# Designing a minibinder for a Bacillota ACT domain-containing protein

The target, an ACT domain-containing protein from Bacillota: MSNEEKYLLVEESIAPDIFKKVLEAKKYLATGKARNSSEAVRLADISRSAFYKYKDRVMEYNSNASGNIVTFYLTMEDIPGVLSSVINHLAEYGANILTINQNIPSDGIAAVTVSIRMTDVTLEEQPLMQRLRDLHGVVQVSKVS

The starting binder: SRKLTLAEFFARLEYLARNGEVKEARRLVKRFKKNHPDIEELKFRVYKNGSWQLTLTQRPESR

Modelled complex:
């Protein structure tokens, strides 16, 4: 017997409207346009019950040229522990680190480029980016590709 | 001797590099790669001004 969940890939244009609104609400939370789920569901015009019913079951598919490989550019304070905190959070999120390049620090700021592969197609990049931005010592996080 | 996590490795490498301990940093990199067969590529470069660059490529889990 298997407890593994099965997923379908569905073209966005034919997806039920409720799923698209759930994705919008998740995006509002991830980008900070909504401070909480109550605000997010209001902005996306859905009920809280619908949001919680689907939020962990409907995800955007990552379709970049390298499949589910994402590259981030981070700047961080040049202080001990910031990079290791970033790496630890990537691993906890379920991101396999493929490449890390830490460039020469300048004016107290270190630049890092990280390439990751999500271990599961259901993992989303925007919530990860926001979590990284919120870490102590992280100044900027942007997607490169 | 317990294996270092990736985060512990980076913290220790950063410390050694910031203190100019280049030879010890290179030994740490070599030891870490030896103890982590899931790493496909690990390249460590140190520049004259004391800055450094690390390229690490991990093999994705296959199962």
């Amino acid at each position: 017997m298997s407890n593994e969940e099965k997923y379908l890939l569905v073209e966005e244009s034919i997806a039920p409207d409720i799923f698209k609104k759930v994705l919008e609400a998740k995006k509002y939370l991830a980008t900070g346009k909504a401070r909480n789920s109550s605000e997010a569901v209001r902005l996306a015009d859905i009920s809280r019950s619908a949001f919680y019913k689907y939020k962990d079951r409907v995800m955007e598919y990552n379709s970049n040229a390298s499949g589910n490989i994402v590259t981030f550019y981070l700047t961080m304070e040049d202080i001990p522990g910031v990079l290791s905190s970033v790496i630890n959070h990537l691993a906890e999120y379920g991101a396999n680190i493929l490449t890390i390049n830490q460039n020469i620090p300048s004016d107290g700021i270190a630049a890092v480029t990280v390439s990751i592969r999500m271990t599961d197609v259901t993992l989303e990049e925007q919530p990860l980016m926001q979590r990284l931005r919120d870490l102590h010592g992280v100044v900027q996080v942007s997607k490169v590709s | 001797s317990r294996k270092l996590t990736l985060a512990e490795f980076f913290a220790r490498l950063e410390y050694l590099a910031r203190n100019g301990e280049v030879k010890e940093a290179r030994r740490l990199v070599k030891r870490f790669k030896k103890n982590h067969p899931d790493i496909e590529e690990l390249k460590f470069r140190v520049y004259k001004n004391g800055s450094w660059q690390l390229t690490l490529t991990q093999r994705p889990e296959s199962r």

Every structure and binding effect described here is computed, not measured.

## The binder's second strand and first helix

Binder residue W52, in the second strand, rests against target Q102. Is W52Y a predicted upgrade or downgrade for binding?

An upgrade, and it becomes the best design so far. Y52 keeps the Q102 contact, binder Q58 gains a hydrogen bond to the target's I97 backbone, and binder E14 no longer sits near the like charge of target D78. The smaller ring may let the binder settle more comfortably.

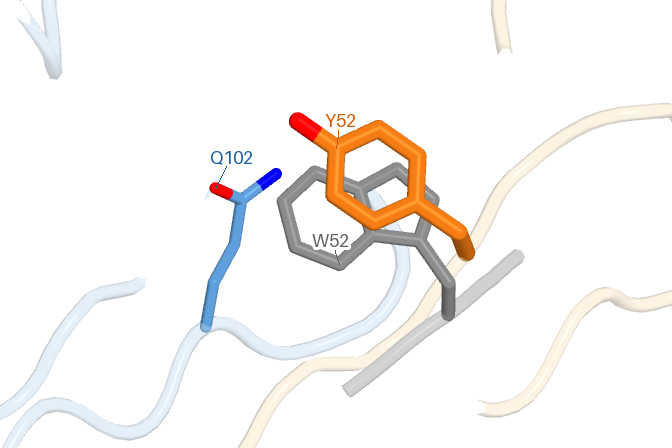
W52Y beside target Q102, with the old side chain in gray, the new one in orange and target residues in blue. Only one of the repeated predictions is pictured each time, with dashes for its possible hydrogen bonds; a bond that most other predictions lack is treated as absent in the text.

Binder A7, in the first helix, nestles against target I87 and N88. What does A7E do to the modelled interaction?

It loosens it, so A7 stays. Glutamate keeps the N88 contact but loses I87. A long, charged side chain probably suits this close, partly nonpolar spot poorly.

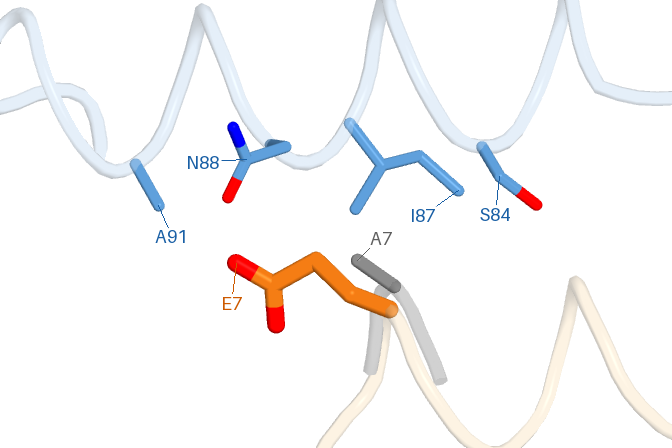
A7E with target S84, I87, N88 and A91.

Binder Q58, in the second strand, touches target I97 and L98, hydrogen-bonds to the I97 backbone and pairs its own backbone with L98. Does Q58L strengthen predicted binding?

No, it stays about the same, and Q58 is retained. Leucine preserves only the backbone pairing. New hydrogen bonds elsewhere, from binder S51 to target D78 and binder T55 to target N101, may offset the losses.

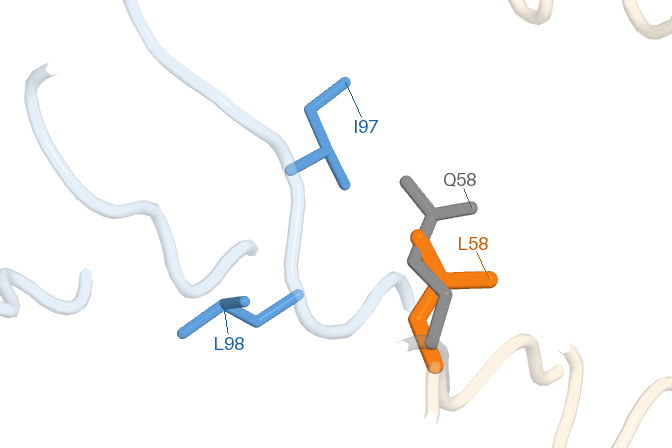
Q58L with target I97 and L98.

## Along the first helix

Binder E14 lies against target P80 and hydrogen-bonds to the G81 backbone, while binder H36, in a loop, has no lasting target contact. Is E14D with H36N worth pursuing?

Yes, it is predicted to bind better, and both substitutions are carried forward. D14 only grazes P80 and G81, and N36 stays clear of the target, but binder R18 gains a hydrogen bond to the target's I79 backbone. The shorter acid might leave R18 more room, though neither substitution can be credited alone.

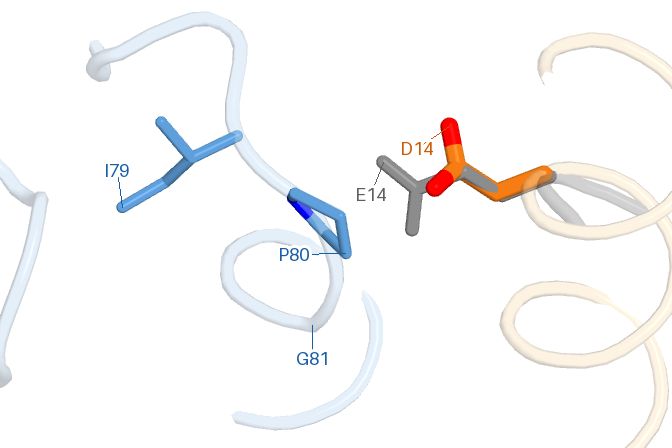
E14D with target I79, P80 and G81.

Binder L6 sits against target I87 and I97, and binder A11 brushes target S84. Does predicted binding go up, go down or stay flat with L6N and A11L together?

Down, steeply, and both are dropped. N6 makes no lasting contact, L11 only skims G81 and S84, and binder A7 and R18 lose their contacts with target I87 and I79, respectively. Taking a nonpolar side chain away from the isoleucines is a plausible cause, but added bulk at position 11 could also contribute.

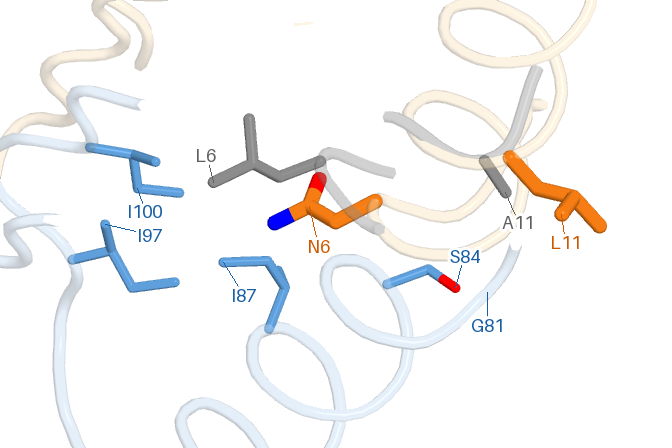
L6N and A11L with target G81, S84, I87, I97 and I100.

Would L6Y alone, replacing the leucine that meets target I87 and I97, leave the binder worse at gripping the target, or better?

Far worse, in the prediction, so L6 remains. Tyrosine hardly reaches either isoleucine, and binder P60 comes away from target L98 and R117. Taken with the asparagine design, this suggests that the site favors a medium-sized aliphatic side chain.

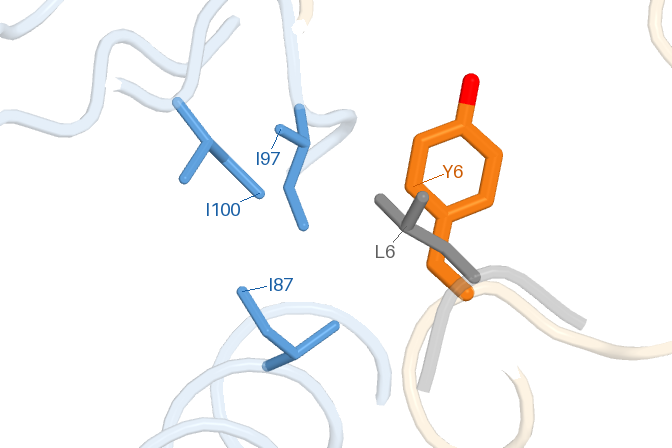
L6Y with target I87, I97 and I100.

## The target's D78 loop and the paired strands

Binder R18 forms a salt bridge with target D78, hydrogen-bonds to the I79 backbone and lies along I79 and P80. Binder L54 pairs its backbone with target Q102. Is R18E with L54Y an upgrade or a downgrade?

A large predicted downgrade, and neither is kept. The binder can no longer be placed reliably on the target. Glutamate would be expected to repel D78, but the bulky tyrosine could also disturb the strand pairing, and this design cannot separate the two.

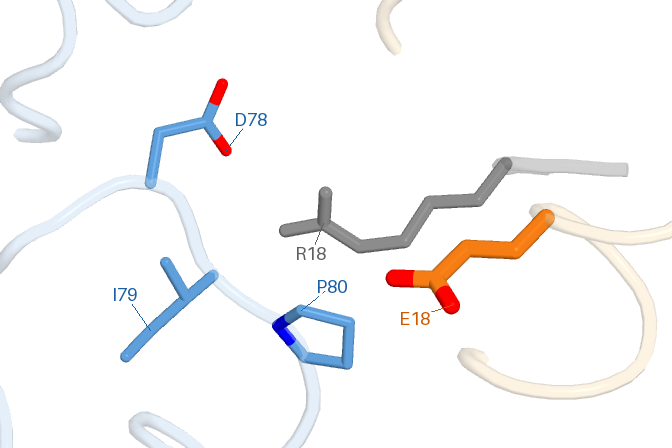
R18E with target D78, I79 and P80.

Binder Q53, in the second strand, leans on target N103 and I104. What does Q53N do to the interaction?

It is predicted to loosen it greatly, so Q53 stays. Asparagine gives up both contacts and instead hydrogen-bonds to the Q102 backbone. It carries the same amide on a side chain one carbon shorter, so reach probably matters here.

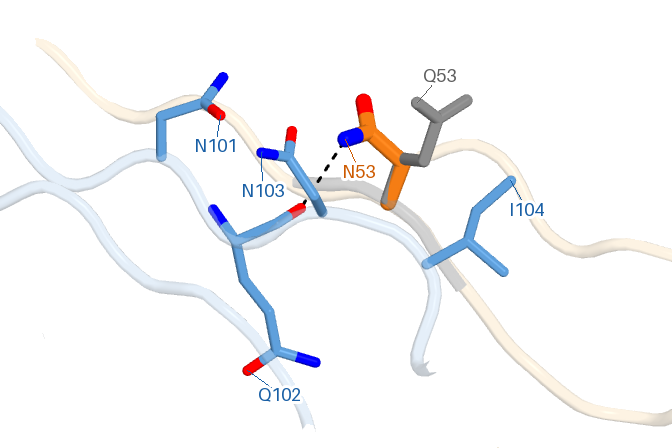
Q53N with target N101, Q102, N103 and I104.

Binder R18 holds the target's D78 to P80 loop, and binder Y52 rests on target Q102. Does R18Q with Y52F strengthen binding?

No, predicted binding gets much weaker, and the pair is discarded. Q18 touches only P80, without the salt bridge or the I79 hydrogen bond. F52 contacts target L83 and makes a backbone hydrogen bond to Q102. Both designs that remove R18 fare badly, which suggests that its positive charge matters, although each includes another substitution.

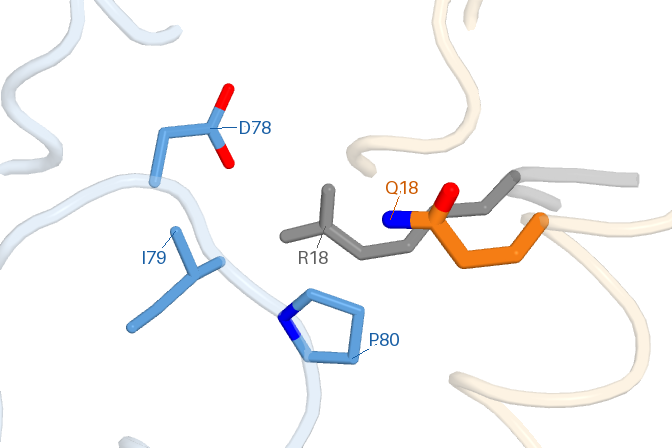
R18Q with target D78, I79 and P80.

Binder L56 pairs its backbone with target I100. Is L56Q worth pursuing for binding?

No, it is predicted to bind far worse, and L56 is kept. No trustworthy bound arrangement emerges. Glutamine could make the same backbone bonds, so the pairing does not explain the result. Leucine may supply nonpolar bulk that steadies the strand or the binder's own fold.

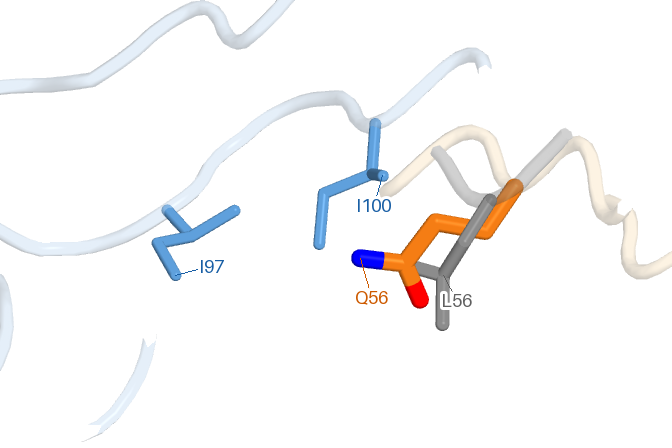
L56Q laid onto the earlier design's pose, with target I97 and I100.

Binder Q58 hydrogen-bonds to the target's I97 backbone and both touches and pairs with L98. With Q58N, is predicted binding up, down or flat?

Down, so Q58 remains. Asparagine keeps all those contacts, but binder P60 loses target L98 and R117. Since leucine was tolerated earlier, the I97 bond seems dispensable. The short polar side chain may instead shift the end of the strand.

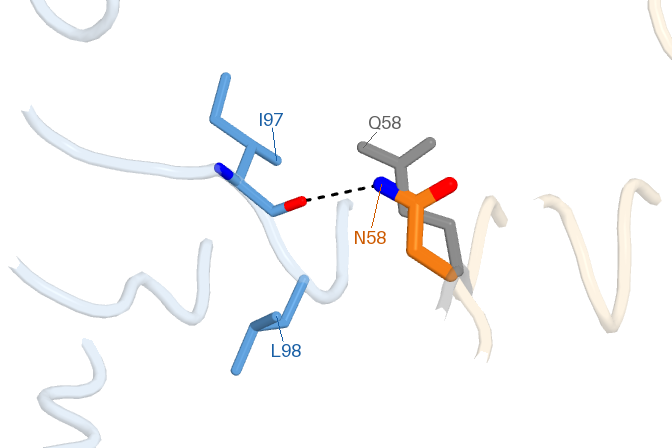
Q58N with target I97 and L98.

Binder L54 pairs with target Q102, and binder Q58 with target L98, farther along the same strand. With L54T and Q58L together, would the binder be worse at holding the target, or better?

Much worse, by the computation, and both are set aside. The binder shifts, and neither new residue holds a steady target contact. Binder K43 now pairs with target I100 and binder F44 meets Q102, while binder Q53 leaves N103 and I104. Q58L alone made little difference in an earlier design, which points toward L54T or the combination.

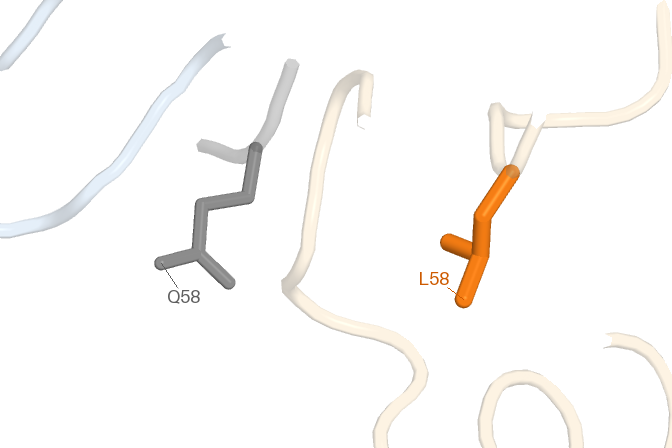
Q58L with the old binder laid onto the new pose, where no target residue is close enough to be drawn.

## Between the target's helix and strand

Binder F10, in the first helix, fits against target L83, I87 and I100. Is F10R an upgrade or a downgrade?

A severe predicted downgrade, so it is not adopted. The binder has no dependable position on the target. A long, positively charged side chain is probably costly to bury among these nonpolar residues.

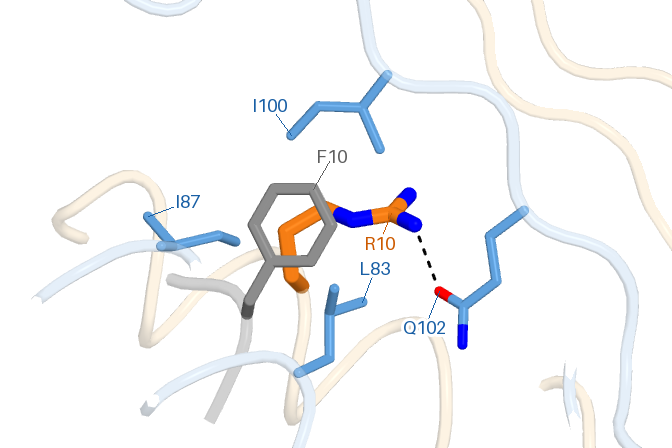
F10R with target L83, I87, I100 and Q102.

What does F10H, replacing that same phenylalanine against target L83, I87 and I100, do to the interaction?

It tightens the predicted interaction greatly, giving a new best design so far. H10 keeps L83 and I87, gives up I100 and hydrogen-bonds to target Q102, as binder Y52 now does too. Some contacts elsewhere disappear, including the hydrogen bond from binder R18 to target I79. Unlike arginine, histidine offers a compact, usually neutral ring, which likely suits a nonpolar patch with a polar rim.

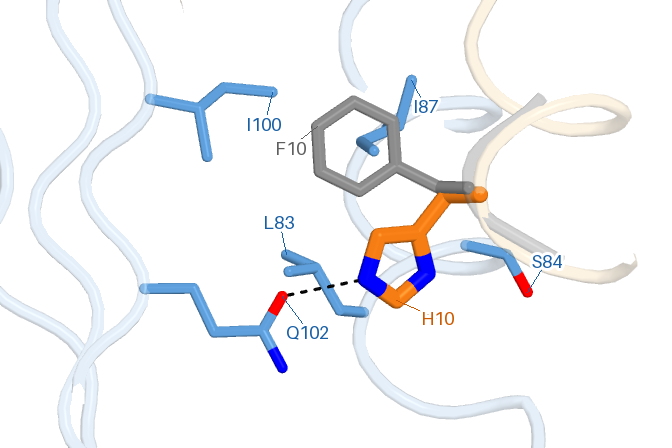
F10H with target L83, S84, I87, I100 and Q102.

## Around the central patch

Binder R63, at the C terminus, just grazes target T119. Does R63K strengthen binding?

No, predicted binding is about the same, and R63 stays. Lysine keeps the charge but makes no lasting target contact. This end of the chain probably contributes little with either residue.

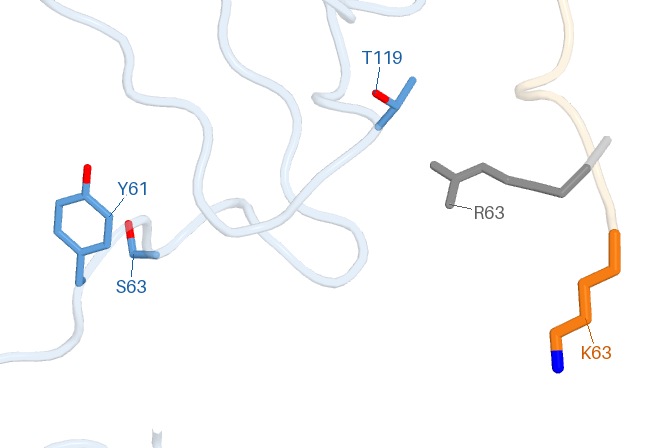
R63K with target Y61, S63 and T119.

Binder A7 still sits against target I87 and N88. Is A7V worth pursuing?

No, it is expected to bind worse, so alanine is retained. Valine keeps both contacts, and binder H10 and A11 gain hydrogen bonds to target S84, while binder T57 loses target T99. The contacts give no clear explanation. With glutamate also faring worse, a small side chain seems preferred, and valine's branching may also suit the helix less well.

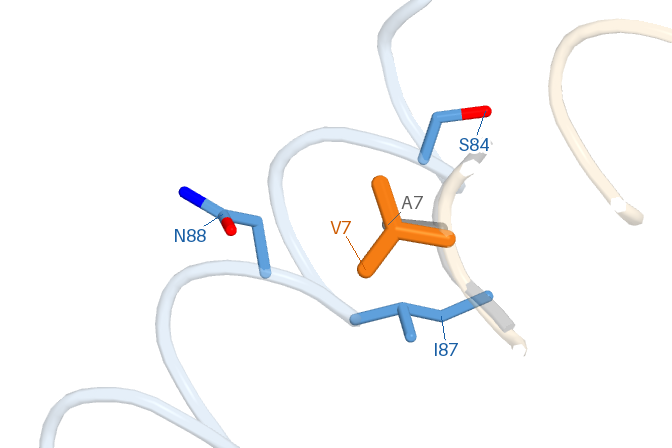
A7V with target S84, I87 and N88.

Binder Y47, in the first strand, lies against target I104, and binder L56 pairs with target I100. Does Y47E with L56S send predicted binding up, down or leave it flat?

Sharply down, and neither is carried forward. The modelled complex becomes too uncertain to read contacts from. Serine repeats the loss of nonpolar bulk seen with L56Q, but replacing the ring beside I104 with a charge could hurt as well.

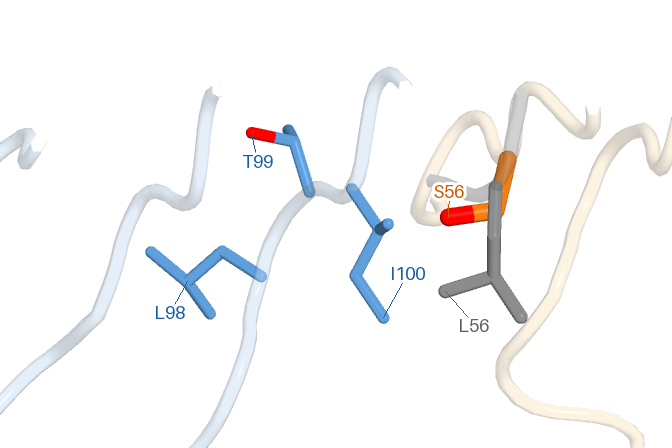
L56S laid onto the earlier design's pose, with target L98, T99 and I100.

Binder T55, in the second strand, hydrogen-bonds to target N101. Would T55S weaken the binder's hold on the target, or improve it?

Neither, in the prediction, and T55 stays. Serine keeps the hydroxyl and the hydrogen bond, so threonine's methyl group appears to add little.

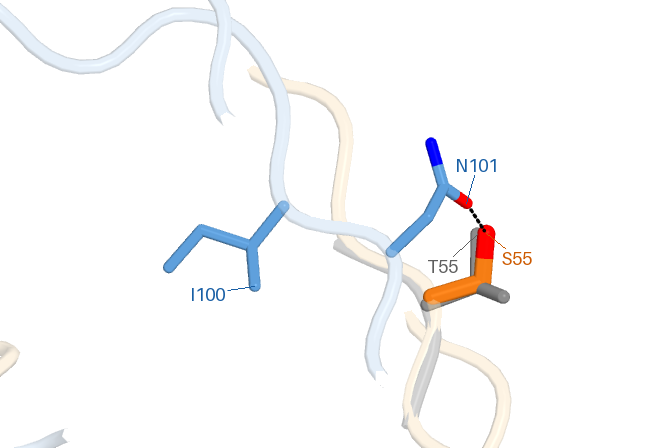
T55S with target I100 and N101.

## What this target wants

The best design overall carries F10H, E14D, H36N and W52Y. It is predicted to bind far better than the starting binder, with a confidently modelled interface.

Its sequence: SRKLTLAEFHARLDYLARNGEVKEARRLVKRFKKNNPDIEELKFRVYKNGSYQLTLTQRPESR

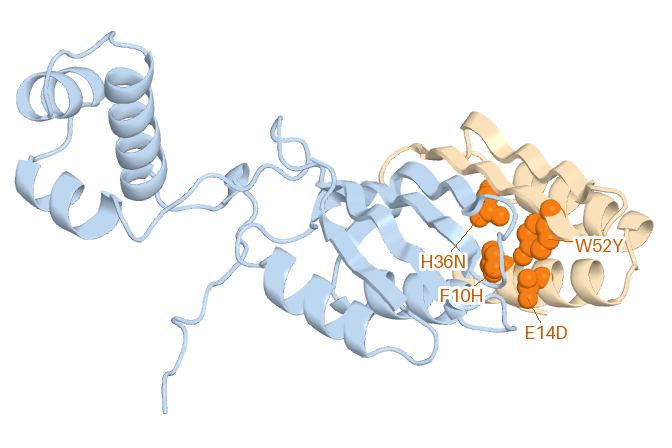
The final complex, with the target in pale blue, the binder in pale orange and side chains that differ from the start as orange spheres.

The predictions favor a binder strand paired with the target's, with binder L54, L56 and Q58 facing target Q102, I100 and L98. Leucine is the safest choice at 54 and 56, though 54 was never changed alone. They favor glutamine's reach at 53, tyrosine at 52 beside target Q102, and glutamine or leucine over asparagine at 58. Either threonine or serine serves at 55. Binder Y47 on target I104 and binder P60 on target L98 and R117 flank this pairing.

On the binder's helix, the predictions favor leucine at 6 against target I87 and I97, a small alanine at 7, and histidine at 10, touching target L83 and I87 while hydrogen-bonding to Q102. Arginine at 18 complements target D78, and D14 is supported only together with N36.

They disfavor arginine at 10, tyrosine at 6, larger side chains at 7, shortened amides at 53 and 58, and polar replacements at 56. Removing the positive charge at 18 also looks risky, on the evidence of paired substitutions.